# Side-chain changes in a minibinder against a NUDIX hydrolase

Target, a NUDIX hydrolase from Alphaproteobacteria: MAPMSAGVLLYRRRGAEVDVLLVHPGGPFWRNKDAGSWQIPKGLIEPGEDASAAARREVEEELGIRLTGEFHRLGQLRQAGGKLVEAFALEQQVDIHAVESNLFEMEWPPRSGKMQSFPEIDEARWFALSSASPSMLISQRPLLDWLADYLRNDDSSASPLER

Starting binder, 88 residues: GEGERALRSAAQSVNGLRQILAYSLKFGLPPENLQYFIDAYRNARRTIPRLRRAARRDPDYRRAWRKYGRQMQIDERIAAVKLAELLQ

Predicted starting complex, target first:
């Protein structure tokens, strides 16, 4: 069975604009990569765990924050290796300067014998929905269109985007 | 002692391999970095049996093996599974 992950596309409204929260992987493999490297916060679904519960748990752990409110399910992504990601949306402000990432250890440089610690995520950043695509992993770019469609279609209280 | 340092160092390396594999399954892996994992795993596969053999002959290594060996072997097994997933 292919491993499944769940993640949250956090968004906020800033007048007529919508921003999305993306994270950049830490550590030496991704350090010099910017375009095509940004991702939604996410993690593995545990056995017997509901996908939305996994998304909440993993994103809260990854960003060191609490998420409040109900998720909207955006859809399922297919990533390299046949891995699946259940993606949700939530409107919430996040202080990106208060984000604290867990650390991981690895031998670095290669074959050096030196163990070093790196953050799993080295940056969280708000991107304008309209311009986020080039920064994102190619496999995750559909999330932007899915969020835009959701905001247009499910807006019974006149979306800020209509102002 | 020498056994303590060798076992502690090996255990840290195998645990680090497990961690970076879990991380790479989560965030993806740039293709040019795959060799890191092949080399690190190959090294773990050589090192663990060597340390186990040393533990049969040397009390310092035996004491350290009792402390670190089981978890190191568990971590190596976990790393093997994760590496197979990453290579798919």

The target site combines a hydrophobic surface (F29, W30, F104, M106, W108, P110) with an acidic cluster (E58, E62, E120). The binder's first helix runs past target F104 through M106 and places K26 among the acids. Its following loop and second helix gather around target F29.

All structures and effects on binding are a model's predictions, plausible but unmeasured. Each round mutates the best design so far, called the parent, and is judged against it.

## Round 1: F27->T/E32->D/N33->F

The predicted effect of these mutations on binding is severely detrimental. In the parent, F27 lies against target P25, Q39, E120 and I121, E32 pairs with target K33, and N33 meets target F29. The variant cannot be placed reliably on the target. Losing the large ring at binder position 27 is a plausible cause, but no mutation is isolated.

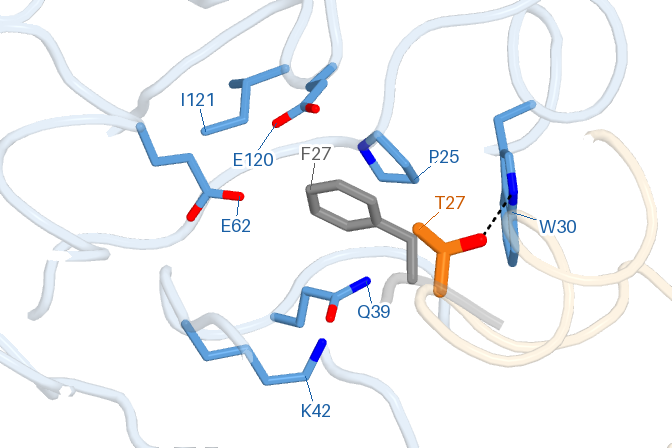
Binder F27->T near target P25, Q39, E120 and I121, with the old side chain gray, the new one orange and target residues blue. Here and below, any dashes link polar atoms that lie close in one sampled model; the discussion ignores those that don't recur across predictions.

## Round 2: L29->A/N33->A

The model suggests that this pair leaves affinity higher than before. Binder L29 rests on target F29, whereas A29 only grazes target W30; binder A33 preserves the asparagine's contact with F29. Farther away, binder Q12 reaches target M115 and binder S13 hydrogen-bonds to target E107. Smaller side chains may let the binder settle differently. Both mutations are carried forward.

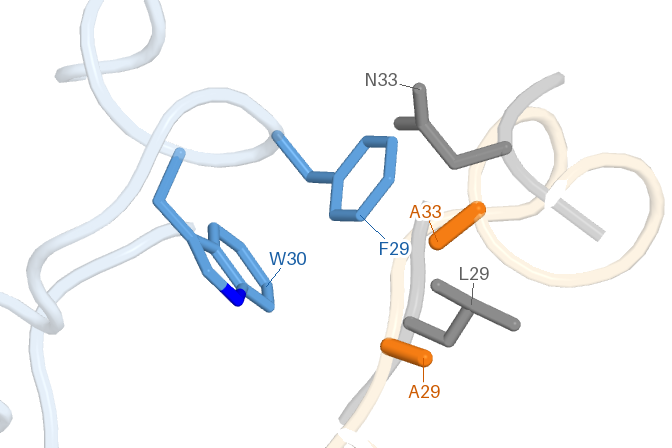
Binder L29->A/N33->A beside target F29 and W30.

## Round 3: A29->V/E85->S

Following these mutations, predicted binding is greatly reduced. Valine, like alanine, only brushes target W30. In the third helix, binder E85 hydrogen-bonds through its backbone to target K83, while S85 merely skims target G81. Either that lost bond or a branched residue in the loop could be responsible.

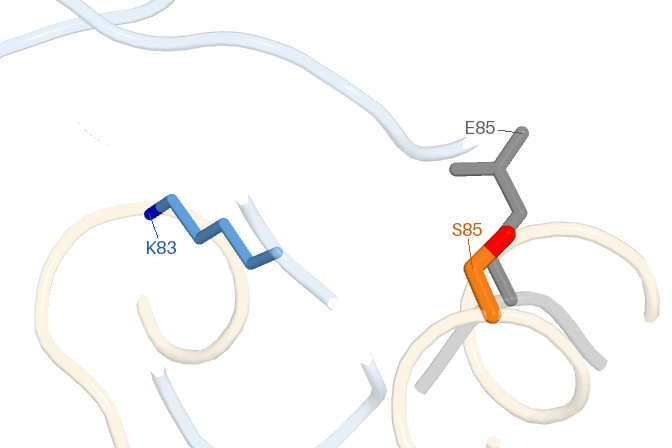
Binder E85->S beside target K83.

## Round 4: A33->N

Restoring asparagine has a strongly detrimental effect on modelled binding. Both residues contact target F29, but binder Y36 now loses target W108, and binder R46 approaches the like-charged target R111. Binder I20 regains target F29. The penalty may therefore arise from a shift across the interface.

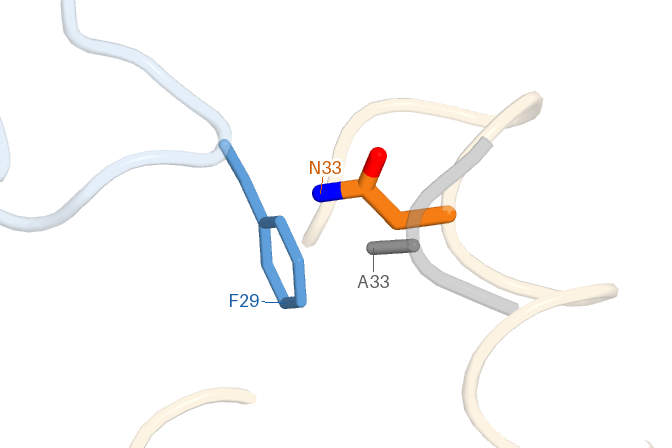
Binder A33->N against target F29.

## Round 5: Q19->W/Y36->I/E85->D

The model puts this variant's affinity far below the parent's. Binder Y36 spans target F29, M106, W108 and P110 and hydrogen-bonds to the backbone of target E107. Isoleucine, shorter and without a hydroxyl, retains only F29. Binder W19 also loses glutamine's bond to the target E105 backbone, and D85 loses the bond to target K83. All three losses may contribute.

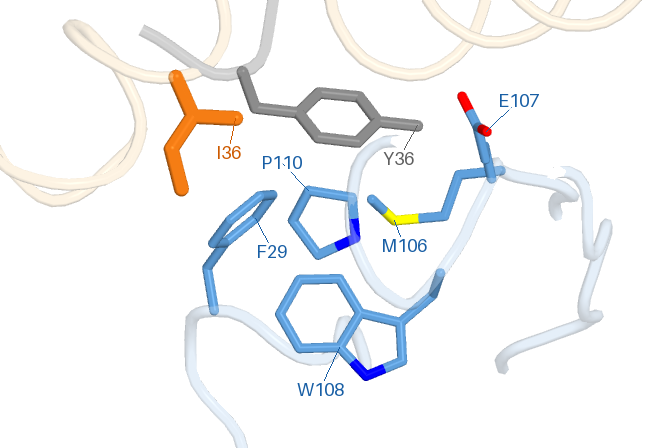
Binder Y36->I among target F29, M106, E107, W108 and P110.

## Round 6: D39->R

Following D39->R, computed binding falls sharply. The parent's aspartate lies just within reach of target R111, while the new arginine finds no lasting partner. Reversing the charge probably turns attraction into repulsion, which can matter even without close packing.

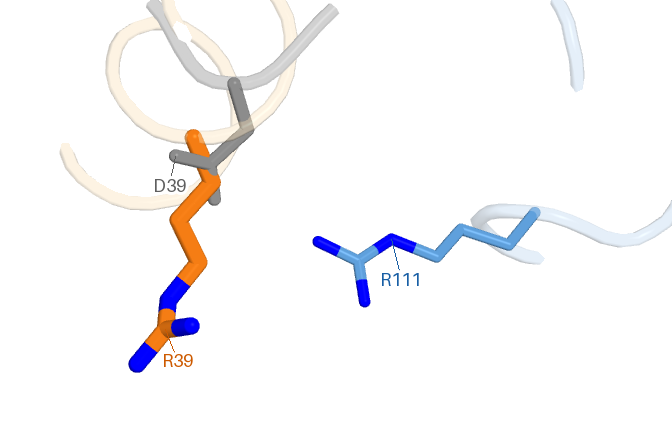
Binder D39->R near target R111.

## Round 7: G16->A/Q73->E

The expected effect of this pair on binding is very unfavorable. Binder G16 lightly contacts target E105, M106 and M115. Alanine presses on E105, while binder S13 loses its bond to target E107 and binder Y36 leaves target W108. The added methyl may displace the helix, although a contribution from binder position 73, outside the interface, cannot be excluded.

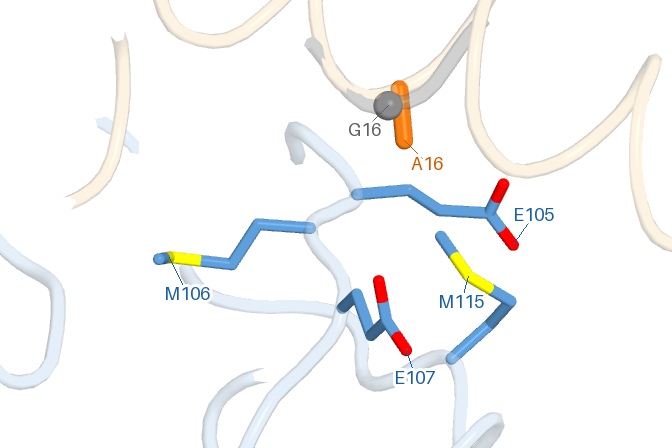
Binder G16->A facing target E105, M106, E107 and M115.

## Round 8: E32->F

The model suggests that E32->F leaves affinity much lower. Phenylalanine trades the salt bridge with target K33 for packing against target F29 and K33. Meanwhile, binder P30 loses target K33 and binder Y36 loses target W108. The ring appears to make its contacts at its neighbors' expense.

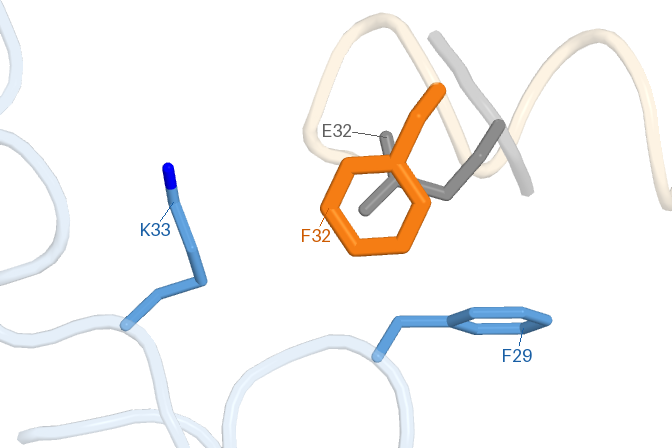
Binder E32->F beside target F29 and K33.

## Round 9: F27->E/A54->Y/Q88->R

With these mutations, predicted binding drops steeply, and no dependable bound arrangement emerges. In the parent, A54 has no stable target contact and Q88 only skirts target G81 and K83. Suspicion thus falls on F27->E, which would replace a well-packed ring with a negative charge beside target E62.

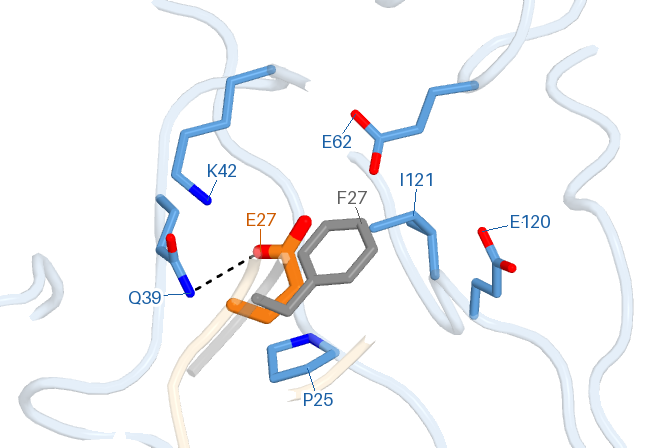
Binder F27->E among target P25, Q39, E62, E120 and I121.

## Round 10: Y23->L

The predicted effect of Y23->L on binding is favorable. Leucine keeps the packing against target F104 and E120 but gives up tyrosine's hydrogen bonds to the backbones of target G26 and E120. Binder K26 also loses its salt bridge to E120. These losses do not explain the gain; perhaps a smaller residue fits more easily. This variant becomes the parent.

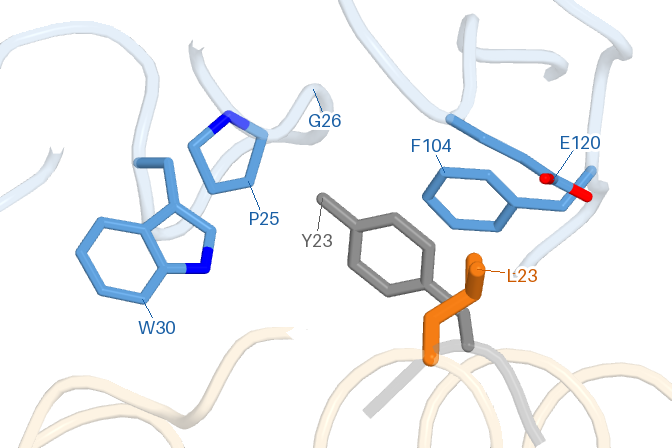
Binder Y23->L near target G26, F104 and E120.

## Round 11: A33->N

The model suggests that A33->N now leaves affinity about where it was, and the parent keeps alanine. Asparagine again meets target F29, but this time binder Y36 stays on target W108. The parent differs from that of round 4 only at position 23, so the cost of one mutation can depend on another.

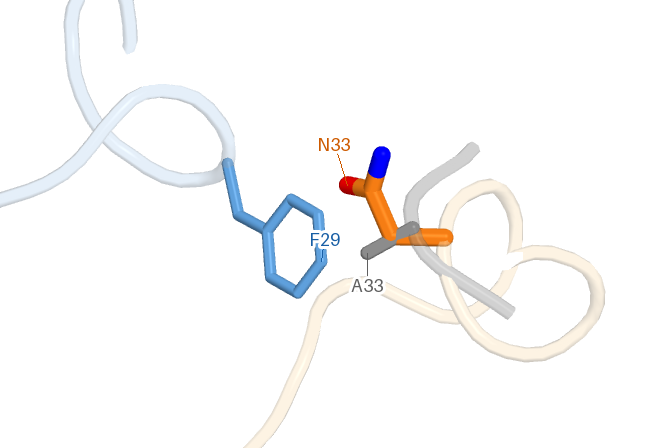
Binder A33->N beside target F29.

## Round 12: Q19->E/L25->Q

Following this pair, modelled binding is reduced. Binder E19 keeps the hydrogen bond to the target E105 backbone but loses glutamine's packing against target F104, and it brings a negative charge near E105. These changes may outweigh the new bond from the binder Q25 backbone to target K83, though neither mutation is tested alone.

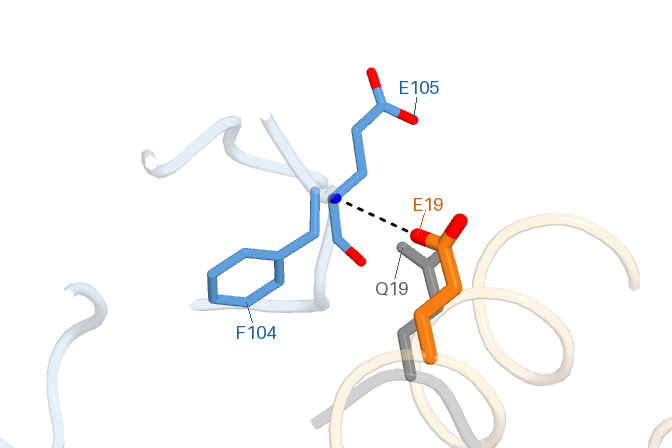
Binder Q19->E beside target F104 and E105.

## Round 13: A29->G

The computed effect of A29->G on binding is detrimental. Either residue makes only glancing contact with target W30, but binder F37 now loses target F29. Glycine's flexibility may loosen the loop that positions the second helix.

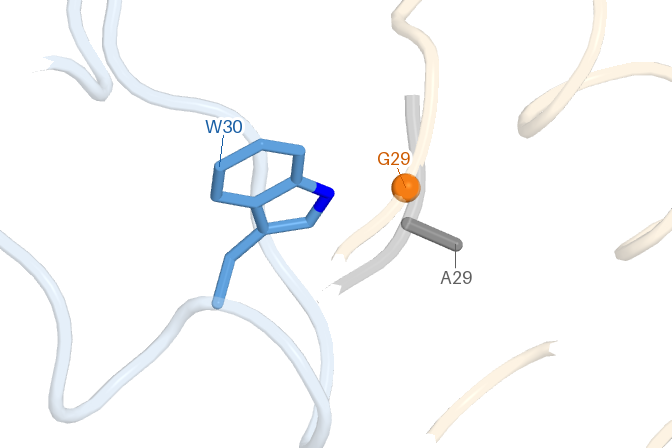
Binder A29->G near target W30.

## Round 14: S13->V/I20->A/L23->H

According to the model, these mutations leave affinity higher than before. Binder V13 exchanges serine's hydrogen bond to target E107 for packing against E107 and M115. Binder A20 keeps target M106 but releases target F104.

Binder H23 packs as leucine does and adds a hydrogen bond to the target E120 backbone, while binder K26 and F27 both regain contact with E120. Histidine plausibly combines a compact fit with polar bonding, but the credit belongs to the set. All three mutations pass into the parent.

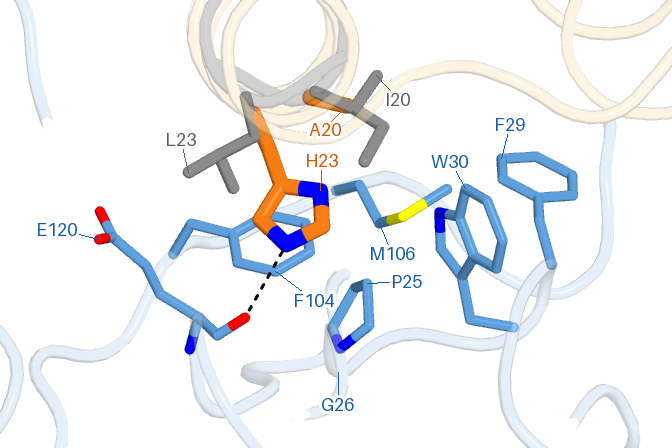
Binder L23->H/I20->A near target F29, F104, M106 and E120.

## Round 15: V13->L/P30->V/E32->K

Following these mutations, predicted binding is essentially unaltered, and the parent stays. Binder L13 keeps valine's partners and adds target G113, while V30 covers target F29, W30 and K33 as proline does. Binder K32 loses the salt bridge to target K33 but leans on F29. The changes may be individually mild or may offset one another.

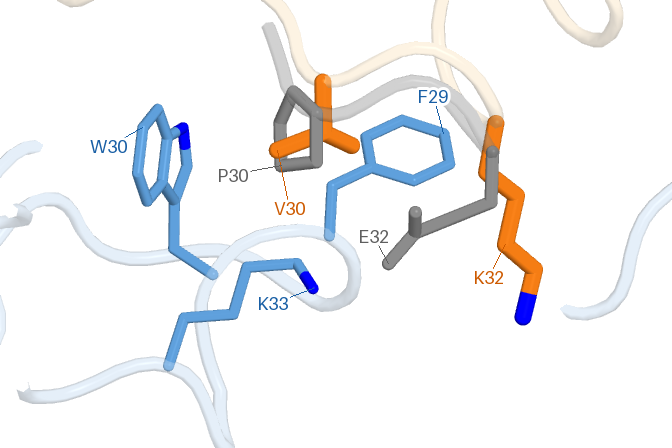
Binder P30->V/E32->K beside target F29, W30 and K33.

## Round 16: E32->Y

The modelled effect of E32->Y on binding is neutral, and it is not retained. Tyrosine replaces the salt bridge to target K33 with packing on target F29, so that bridge seems dispensable here. Phenylalanine's penalty in round 8 may therefore reflect its disturbed neighbors or its different parent more than aromatic bulk itself.

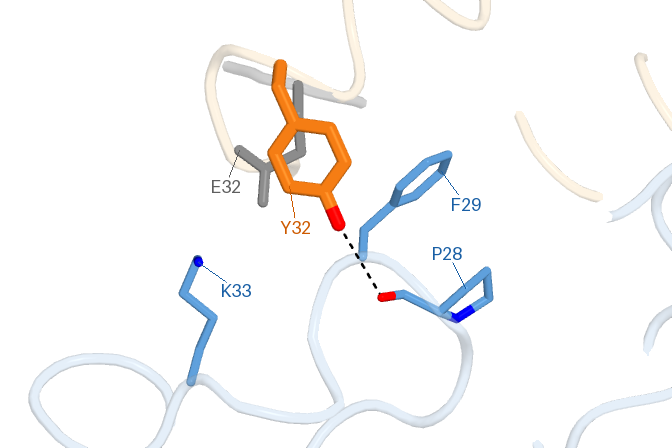
Binder E32->Y near target P28, F29 and K33.

## Round 17: G16->K/E32->K/E85->K

The model suggests that the three lysines leave affinity lower. Binder K16 gains a salt bridge to target E105, but binder Q19 stops packing there and binder K26 loses its bridge to target E58. Binder K32 forfeits the pairing with target K33, and position 85 remains peripheral. As in round 7, a side chain at position 16 may disturb the helix, though the accompanying mutations leave this uncertain.

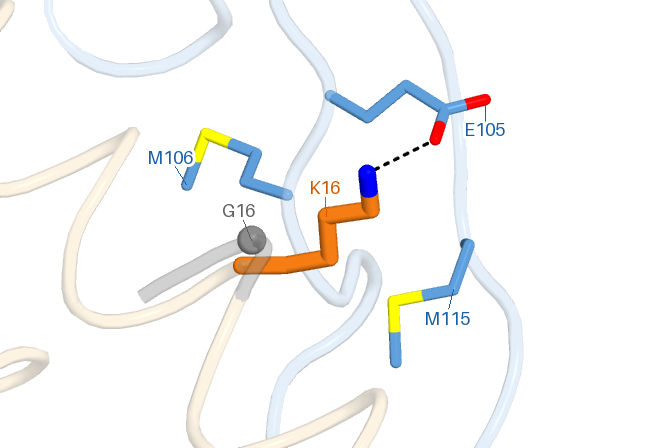
Binder G16->K facing target E105, M106 and M115.

## The best design

The round 14 variant ranks highest, with a confidently modelled interface and predicted binding far better than that of the starting binder. It carries S13->V/I20->A/Y23->H/L29->A/N33->A.

Its sequence: GEGERALRSAAQVVNGLRQALAHSLKFGAPPEALQYFIDAYRNARRTIPRLRRAARRDPDYRRAWRKYGRQMQIDERIAAVKLAELLQ

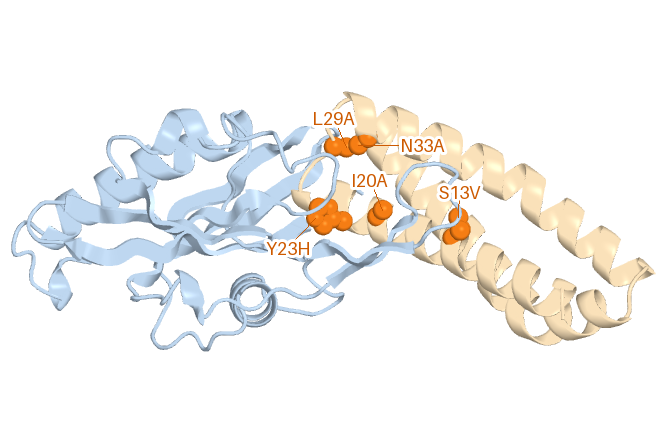
The final complex, with the target pale blue, the binder pale orange and side chains that differ from the start as orange spheres.

## What this target wants from a binder

The predictions favor two aromatic anchors: binder F27 against target P25, Q39 and I121, and binder Y36 across target F29, M106, W108 and P110. Binder K26, never varied, engages the acidic cluster, and an uncharged Q19 bonds to the target E105 backbone.

Around these, the favored binder residues are compact: valine at 13, glycine at 16, histidine at 23, and alanine at 20, 29 and 33. Several are supported only in combination, and positions 13, 30 and 32 show some tolerance.

The predictions argue against replacing either anchor, enlarging binder position 16, using glycine or valine at 29, or placing a positive charge at 39 near target R111. They also discourage gaining a local contact while pulling binder Y36 away from target W108, a loss shared by several of the poorest variants.